Nanobody design against a putative thioredoxin from Methanosphaera stadtmanae

A methionine in a surface loop marks this site on the target, a putative thioredoxin from Methanosphaera stadtmanae. Beside the loop lies a helix carrying another methionine, with acidic residues nearby. The binder is a nanobody, numbered sequentially along its chain rather than by an antibody scheme.

Target sequence: MVVLLEVFTSKNCPFCPKAIAAVEEAVKELGSQVEYKHYDVDEDVDKTMEYKIMSVPTIVVNGRVAFRDAPEPKRLISKIKRNMK

Starting nanobody: QVQLVESGGGLVQAGGSLRLSCAASGFTIDDLWMYWYRQAPGKEREWVAAIKSDSGKIRYADSVKGRFTISRDNAKNTVYLQMNSLKPEDTAVYYCNVLLDYPVPDESGYWGQGTQVTVSA

Backbone model:
Amino acid sequence: MVVLLEVFTSKNCPFCPKAIAAVEEAVKELGSQVEYKHYDVDEDVDKTMEYKIMSVPTIVVNGRVAFRDAPEPKRLISKIKRNMK
Amino acid sequence: QVQLVESGGGLVQAGGSLRLSCAASGFTIDDLWMYWYRQAPGKEREWVAAIKSDSGKIRYADSVKGRFTISRDNAKNTVYLQMNSLKPEDTAVYYCNVLLDYPVPDESGYWGQGTQVTVSA
Repeated sequence: MVVLLEVFTSKNCPFCPKAIAAVEEAVKELGSQVEYKHYDVDEDVDKTMEYKIMSVPTIVVNGRVAFRDAPEPKRLISKIKRNMK
Repeated sequence: QVQLVESGGGLVQAGGSLRLSCAASGFTIDDLWMYWYRQAPGKEREWVAAIKSDSGKIRYADSVKGRFTISRDNAKNTVYLQMNSLKPEDTAVYYCNVLLDYPVPDESGYWGQGTQVTVSA
């Protein structure tokens, strides 16, 4: 029942801070229902290529790309809840 | 608009060599990750090699290490894949791609038509 939330960013990515803030809010609200992993595309190259990440920020939910932007926290939380069974 | 055009594929016997090219337009490849992927019939696209302009930022899939070499020529805005010691299992359509540091509108955005590589036994 735990949702895997994986976030891909880079250091000088203009929209990445907003994506991280949304993810941190979702993790704070959902607690142990979410497992959060943060990847840097310059460091975590194998993972980046595995998911065929074409831009940053990218948010992956349960192994599938869910957002290729920085969503509002409520929209992200709704997506995560739909992936809970 | 971002475009990537792959070329250099063909038919080659096992043990042979090919050099693929990826010409980029609509952006400069400088300081961006550029990738080669391949797709065999009936299979998902799989990554092959990656390069960023920084020294030492090159990665290969285990199946091609020691046989394939990725390189770039920023003046020509082009990425290359030198493929040596080719095997029948390397038969695939080869695609290049890019990792952009800003959002893209959809996942189909920057895949080209690819270039066919066929390795006969």

All structures and binding effects described here are computed, and none is measured. Each mutant is built on the baseline, the best design up to that point, and compared with it. At the start, the nanobody's CDR1, CDR2 and nearby framework face the helix around target Met49, while CDR3 runs along the loop around target Met54.

The first replacement is Lys52 to Asn in CDR2, where the lysine forms a salt bridge with target Asp42. For this binder, it is predicted to be binding-neutral, and the baseline stays. The asparagine finds no lasting partner, but binder Lys57 now pairs with target Glu43, which may make up for the lost bridge.

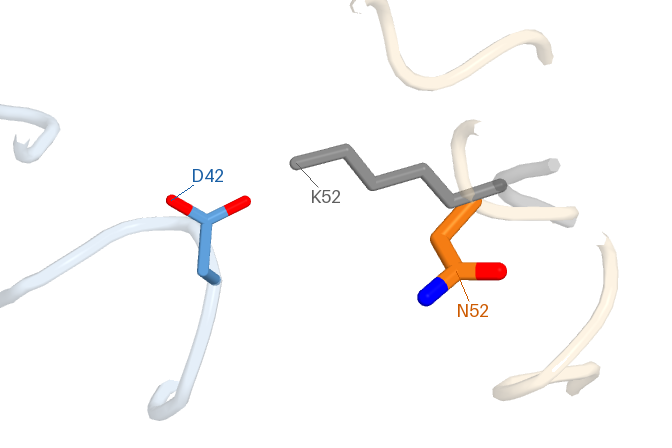
Lys52 to Asn beside target Asp42, with the old side chain gray, the new one orange and target residues blue. These views use one predicted model apiece and draw its polar contacts as dashes; the discussion ignores those that don't recur across predictions.

Glu107 to Asp shortens a CDR3 side chain that lies against target Arg68 and forms a salt bridge with it. The computed annotation is affinity-neutral, and Glu107 stays. Aspartate keeps both interactions, probably because the long, flexible arginine can reach either acid.

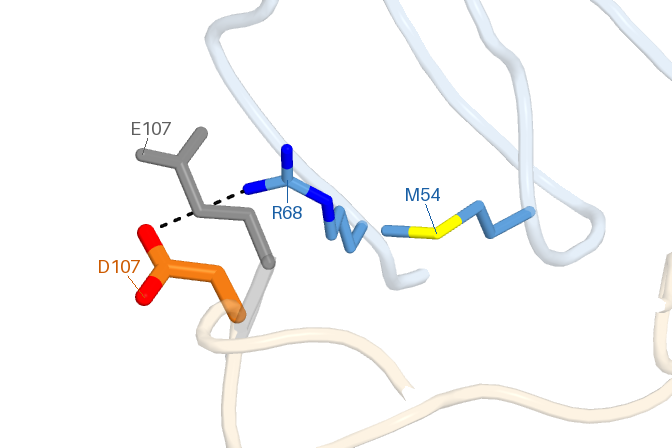
Glu107 to Asp, with target Met54 and Arg68.

Leu99 to Phe changes a CDR3 residue nestled against target Val41, Ser55 and Val56. Per the model, binding moves sharply downward, and the leucine is kept. The mutant has no reliably modelled position on the target. A plausible reading is that this hydrophobic spot fits a branched aliphatic side chain but lacks room for a rigid ring.

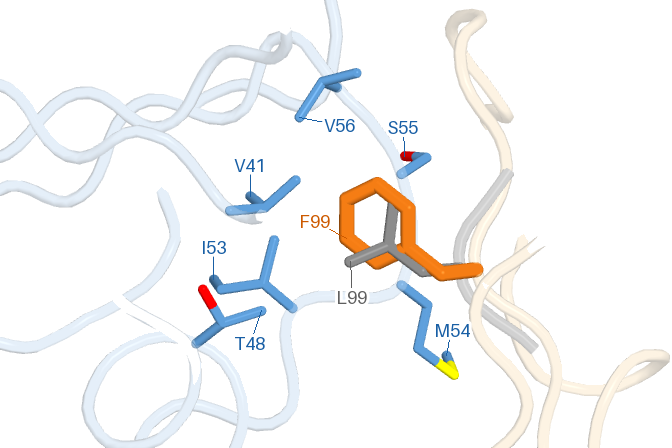
Leu99 to Phe, with target Val41, Thr48, Ile53, Met54, Ser55 and Val56.

One mutant combines Lys57 to Leu, Val104 to Pro and Glu107 to Asp. In the baseline, binder Lys57 grazes target Asp42, Val104 rests on target Ser55, and Glu107 pairs with target Arg68. With these replacements, the predicted association seems to hold, and none is adopted. Leu57 makes no stable contact, Pro104 only brushes Ser55 and Arg68, and Asp107 only brushes Arg68. That the salt bridge can fade without net cost suggests it contributes little.

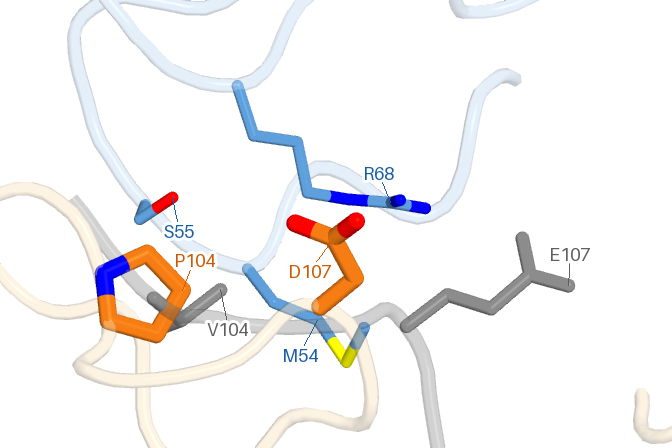
Val104 to Pro and Glu107 to Asp, with target Met54, Ser55 and Arg68.

The binder's Asp54, in CDR2, has no persistent contact with the target. Introduce Asp54 to Gly and the model gives no shift in binding, so the aspartate remains. Glycine makes no contact either, as might be expected away from the interface.

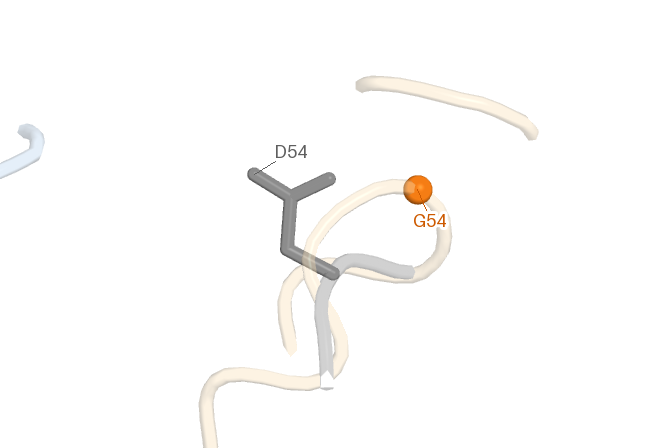
Binder Asp54 to Gly, with no target residue close enough to be drawn.

Leu100 to Phe alters the CDR3 residue whose backbone hydrogen-bonds to the backbone of target Met54 and Val56. For this binder, the replacement is predicted to help binding, and the mutant becomes the baseline. Phe100 keeps the backbone pairing and also lies against target Ser55, which binder Val104 no longer contacts. The broad ring probably covers the loop better than leucine and may shield the hydrogen bonds from water.

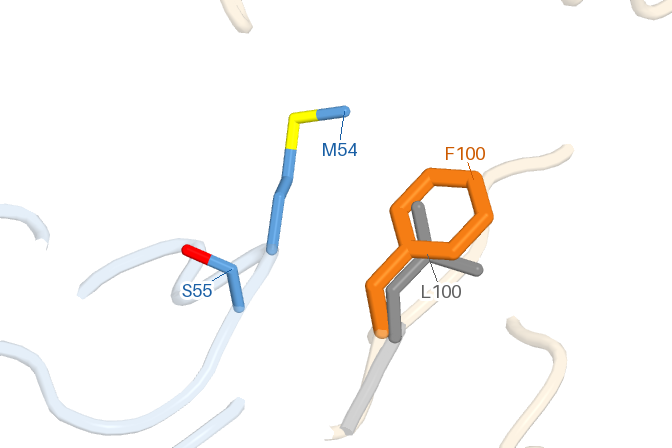
Leu100 to Phe, with target Met54 and Ser55.

Phe100 to Tyr comes together with Asp101 to Glu and Tyr110 to Trp, all in CDR3. Beforehand, Phe100 holds the target loop, Asp101 skims target Ser10, Cys13, Pro14 and Val56, and Tyr110 leans on target Met54. The set is annotated as affinity-neutral in the prediction and is not carried forward. Tyr100 makes the same contacts as phenylalanine, and Trp110 extends to target Arg68. Glu101 hydrogen-bonds to Ser10 and meets Val56, but brings its negative charge close to target Asp42. Binder Tyr37 gains contact with both target methionines, while Leu99 loses Ser55 and Val56, so gains and losses may cancel.

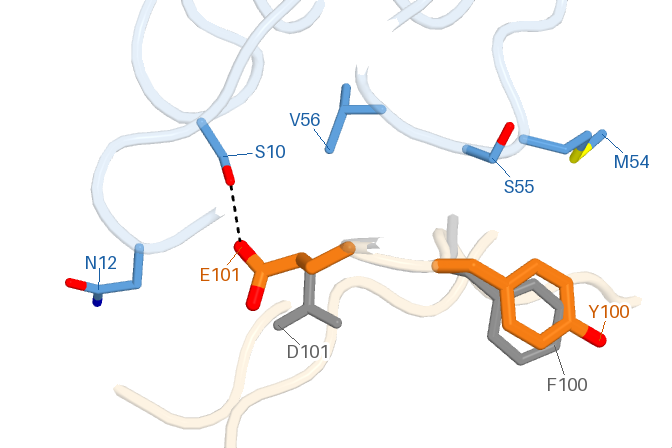
Phe100 to Tyr and Asp101 to Glu, with target Ser10, Asn12, Met54, Ser55 and Val56.

Arg59 to His changes a CDR2 residue resting on target Val45. Modelled binding moves neither up nor down, and the baseline keeps its arginine. Histidine touches the same valine, so this contact apparently does not need a long, charged side chain.

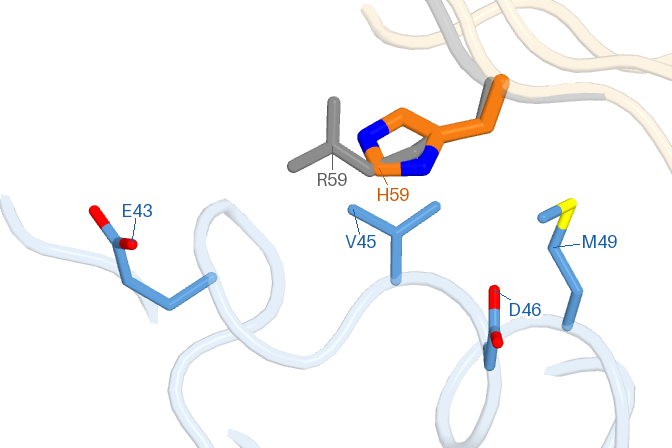
Arg59 to His, with target Glu43, Val45, Asp46 and Met49.

Phe100 to Ala removes the ring that covers target Ser55 beside the backbone pairing. With this replacement, the predicted association seems to deteriorate greatly, and Phe100 stays. Alanine still makes the backbone hydrogen bonds and still touches Ser55. Elsewhere, binder Trp47 loses target Asp46, while Val104 reaches Ser55 and Trp111 reaches target Met54. These shifts do little to explain so large a drop. The likelier cause is lost bulk, since leucine and the aromatic rings bury more surface than a methyl group can.

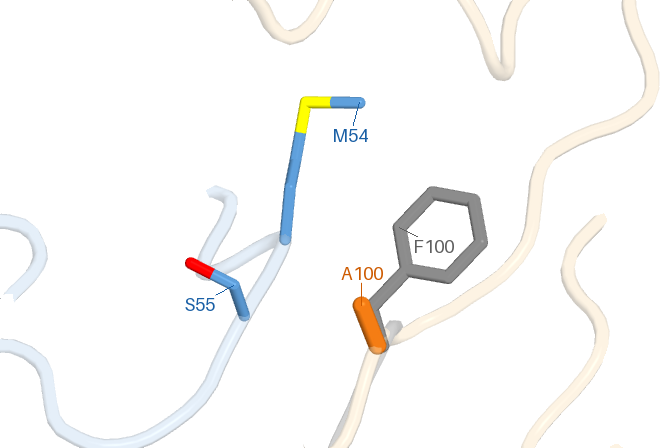
Phe100 to Ala, with target Met54 and Ser55.

The binder's Tyr35, in CDR1, presses against target Met49. Introduce Tyr35 to Thr and the result is a predicted improvement in binding, making this the new baseline. Threonine still touches Met49, and binder Trp33 now reaches it too. The smaller side chain may give the methionine room to settle among its other neighbors.

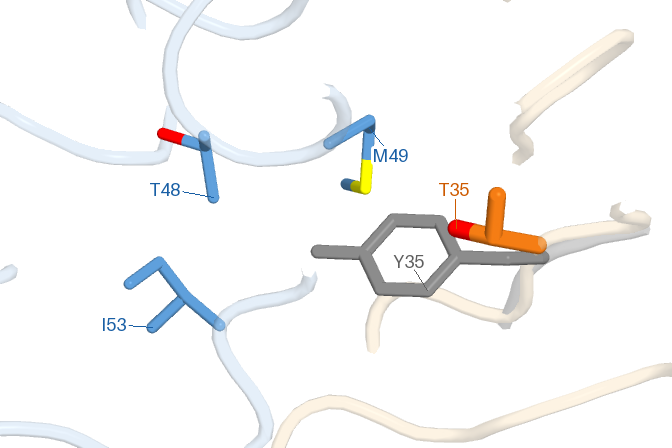
Tyr35 to Thr, with target Thr48, Met49 and Ile53.

The next mutant carries Thr35 to Ile, Ala50 to Ile and Asn97 to His. Binder Thr35 and Ala50 both touch target Met49, and Asn97 touches target Met54. For this binder, the combination is predicted to hinder binding severely, and it is dropped. Both isoleucines contact Met49, and Ile50 adds target Val45, but His97 hardly meets Met54. Binder Trp33 loses Met49, Trp47 loses target Asp46, and Arg45 loses its backbone hydrogen bond with target Lys52. The added bulk may wedge the surfaces apart, though no single replacement can be blamed.

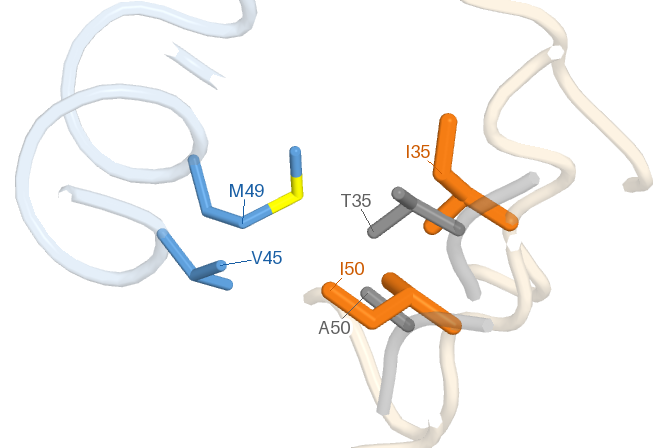
Ala50 to Ile and Thr35 to Ile, with target Val45 and Met49.

Arg59 to His returns on the current baseline, where the arginine both touches target Val45 and forms a salt bridge with target Asp46. Its predicted annotation is affinity-neutral, so the baseline is unchanged. Histidine keeps Val45 and gives up the bridge, which suggests that this charge pair is worth little.

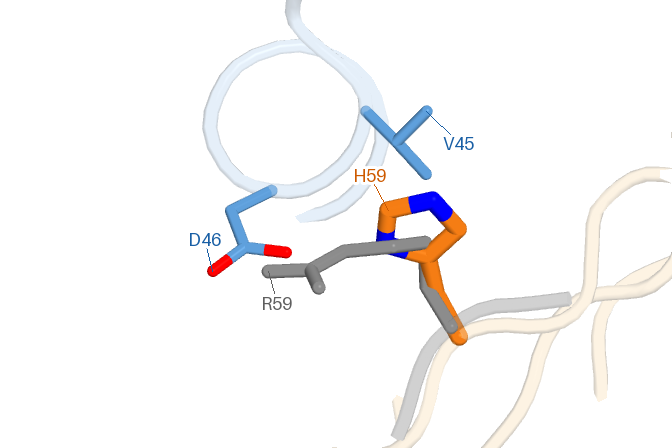
Arg59 to His, with target Val45 and Asp46.

Trp33 to Tyr changes a CDR1 residue that hydrogen-bonds to target Asp42 and spans target Val45 and Met49. Per the model, binding moves steeply downward, and tryptophan is retained. Tyrosine touches Asp42 and Met49 but loses the hydrogen bond and Val45. The larger indole seems able to donate a hydrogen bond and cover the helix at once, in a way the phenol cannot.

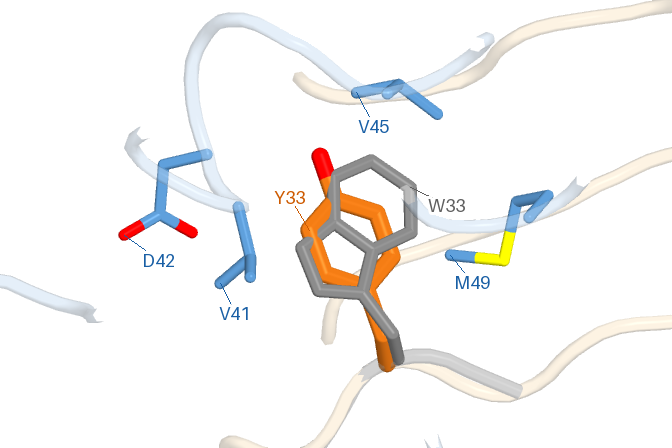
Trp33 to Tyr, with target Val41, Asp42, Val45 and Met49.

Trp33 to Tyr is also combined with Arg59 to Tyr and Tyr110 to His. In the baseline, Trp33 bridges target Asp42 and the helix, Arg59 meets target Val45 and Asp46, and Tyr110 lightly brushes target Met54. With this set, the computed association seems to deteriorate badly, and the baseline stands. No trustworthy placement emerges for the mutant. Losing Trp33 could be enough to account for this, and the other replacements evidently do not rescue it.

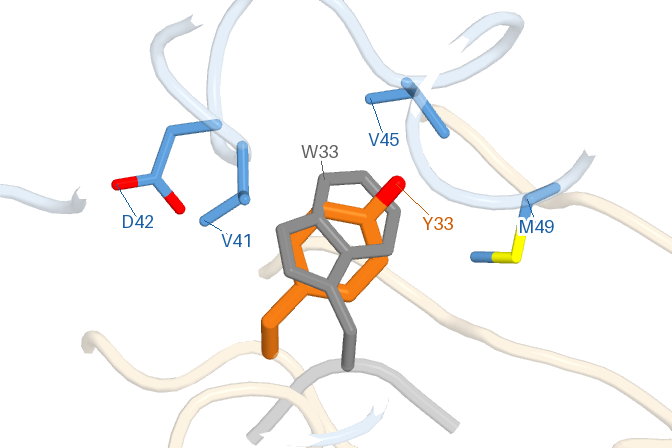
Trp33 to Tyr in the combined mutant, with target Val41, Asp42, Val45 and Met49.

The binder's Val98, in CDR3, makes only glancing contact with target Ile53 and Met54. Introduce Val98 to Asn and the model gives a large decline in binding, so valine stays. The mutant cannot be placed on the target with confidence. Such light contacts do not explain the loss; the valine may instead support the CDR3 shape that presents Leu99 and Phe100.

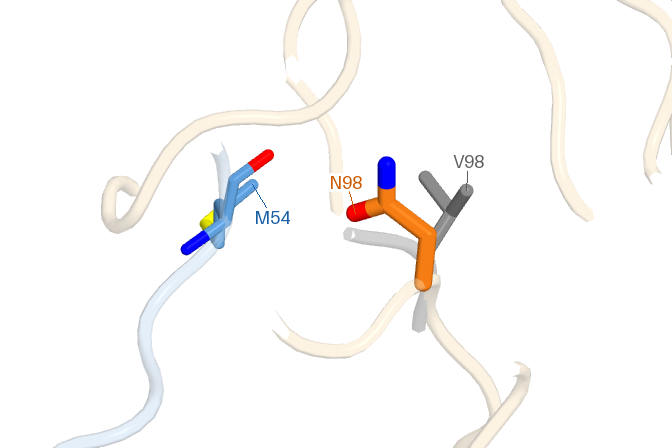
Val98 to Asn, laid onto the earlier design's pose, with target Met54.

Lys57 to Asn replaces a CDR2 residue at the fringe of target Asp42. For this binder, it is expected to be binding-neutral, and it is not kept. Asparagine makes no lasting contact, like leucine before it, which fits a position on the rim of the site.

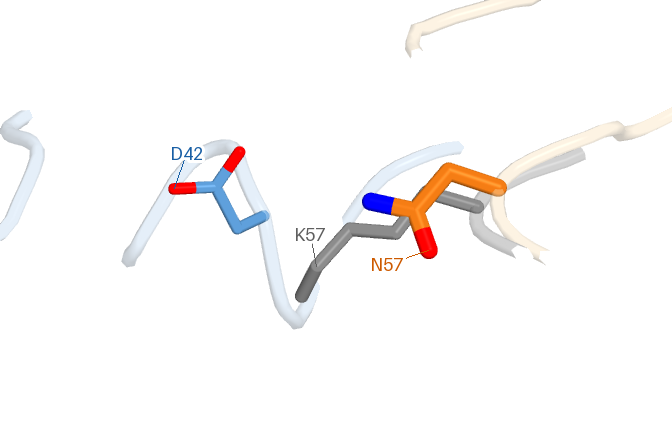
Lys57 to Asn, with target Asp42.

Another mutant joins Arg59 to His, Asp101 to Tyr and Glu107 to Val. Arg59 meets target Val45 and Asp46, and Asp101 skims target Ser10, Cys13, Pro14 and Val56. Glu107 lies against target Met54 and Arg68, with a hydrogen bond to target Ser55 and a salt bridge to Arg68. The computed annotation is affinity-enhancing, and all three replacements enter the baseline.

His59 keeps Val45, and Val107 keeps its packing with Met54 and Arg68 without the polar links. Tyr101 settles against target Ser10, Val41, Asp42 and Val56 and hydrogen-bonds to Asp42. Binder Val104 regains Ser55 as Leu99 loses it, and Pro103 loses target Pro57. Tyr101 is a plausible source of the gain, since it puts a neutral hydrogen-bond donor near an acid, but neither it nor Val107 is tested alone.

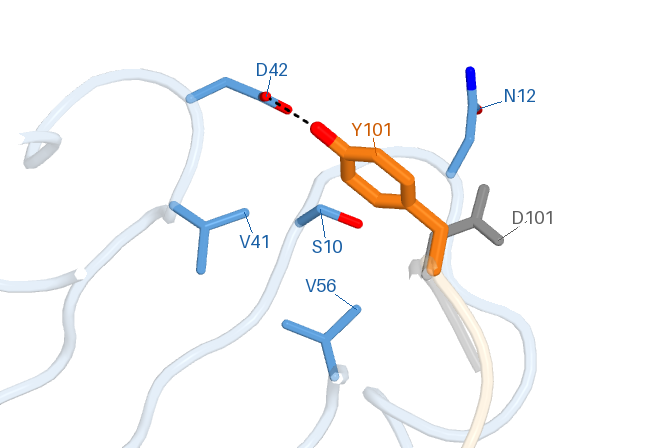
Asp101 to Tyr, with target Ser10, Asn12, Val41, Asp42 and Val56.

Val104 to Leu enlarges a CDR3 side chain that rests on target Ser55. Modelled binding moves neither up nor down, and valine stays. Leucine keeps Ser55 and adds a backbone-to-backbone hydrogen bond with target Arg68, which may bring little where water can supply the same bond.

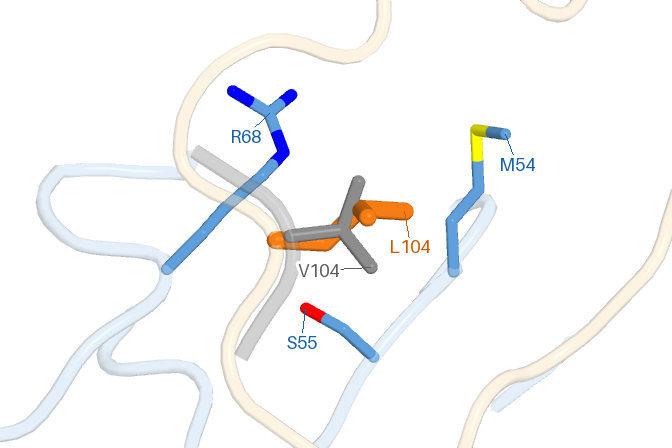
Val104 to Leu, with target Met54, Ser55 and Arg68.

The best design overall carries Tyr35 to Thr, Arg59 to His, Leu100 to Phe, Asp101 to Tyr and Glu107 to Val. It is predicted to bind far better than the starting nanobody, with a confidently modelled interface.

Final nanobody: QVQLVESGGGLVQAGGSLRLSCAASGFTIDDLWMTWYRQAPGKEREWVAAIKSDSGKIHYADSVKGRFTISRDNAKNTVYLQMNSLKPEDTAVYYCNVLFYYPVPDVSGYWGQGTQVTVSA

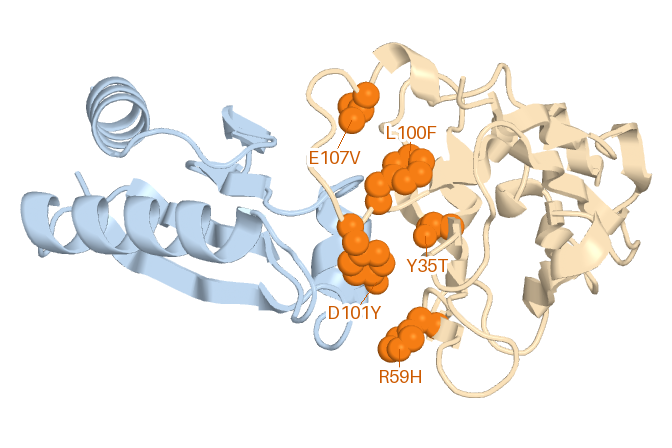
The whole final complex, with the target pale blue, the binder pale orange and side chains that differ from the start as orange spheres.

For this target, the predictions favor close fit around Met49 and the loop from Met54 to Val56. Along the loop, they favor backbone pairing from binder position 100 with a large side chain there, phenylalanine rather than leucine and certainly over alanine. Next to it they favor leucine at 99 and valine at 98. On the helix, they favor tryptophan at binder position 33, reaching target Asp42, Val45 and Met49, with small residues such as Thr35 and Ala50 leaving room for the methionine. Tyrosine at 101 appears to suit target Val41 and Asp42, though its evidence comes from a combined mutant.

Salt bridges from binder positions 52, 59 and 107 appear dispensable, and positions 54, 57 and 104 tolerate the replacements tried. The predictions argue against a ring at 99, asparagine at 98, shrinking 33 or 100, and adding bulk at 35, 50 and 97 together.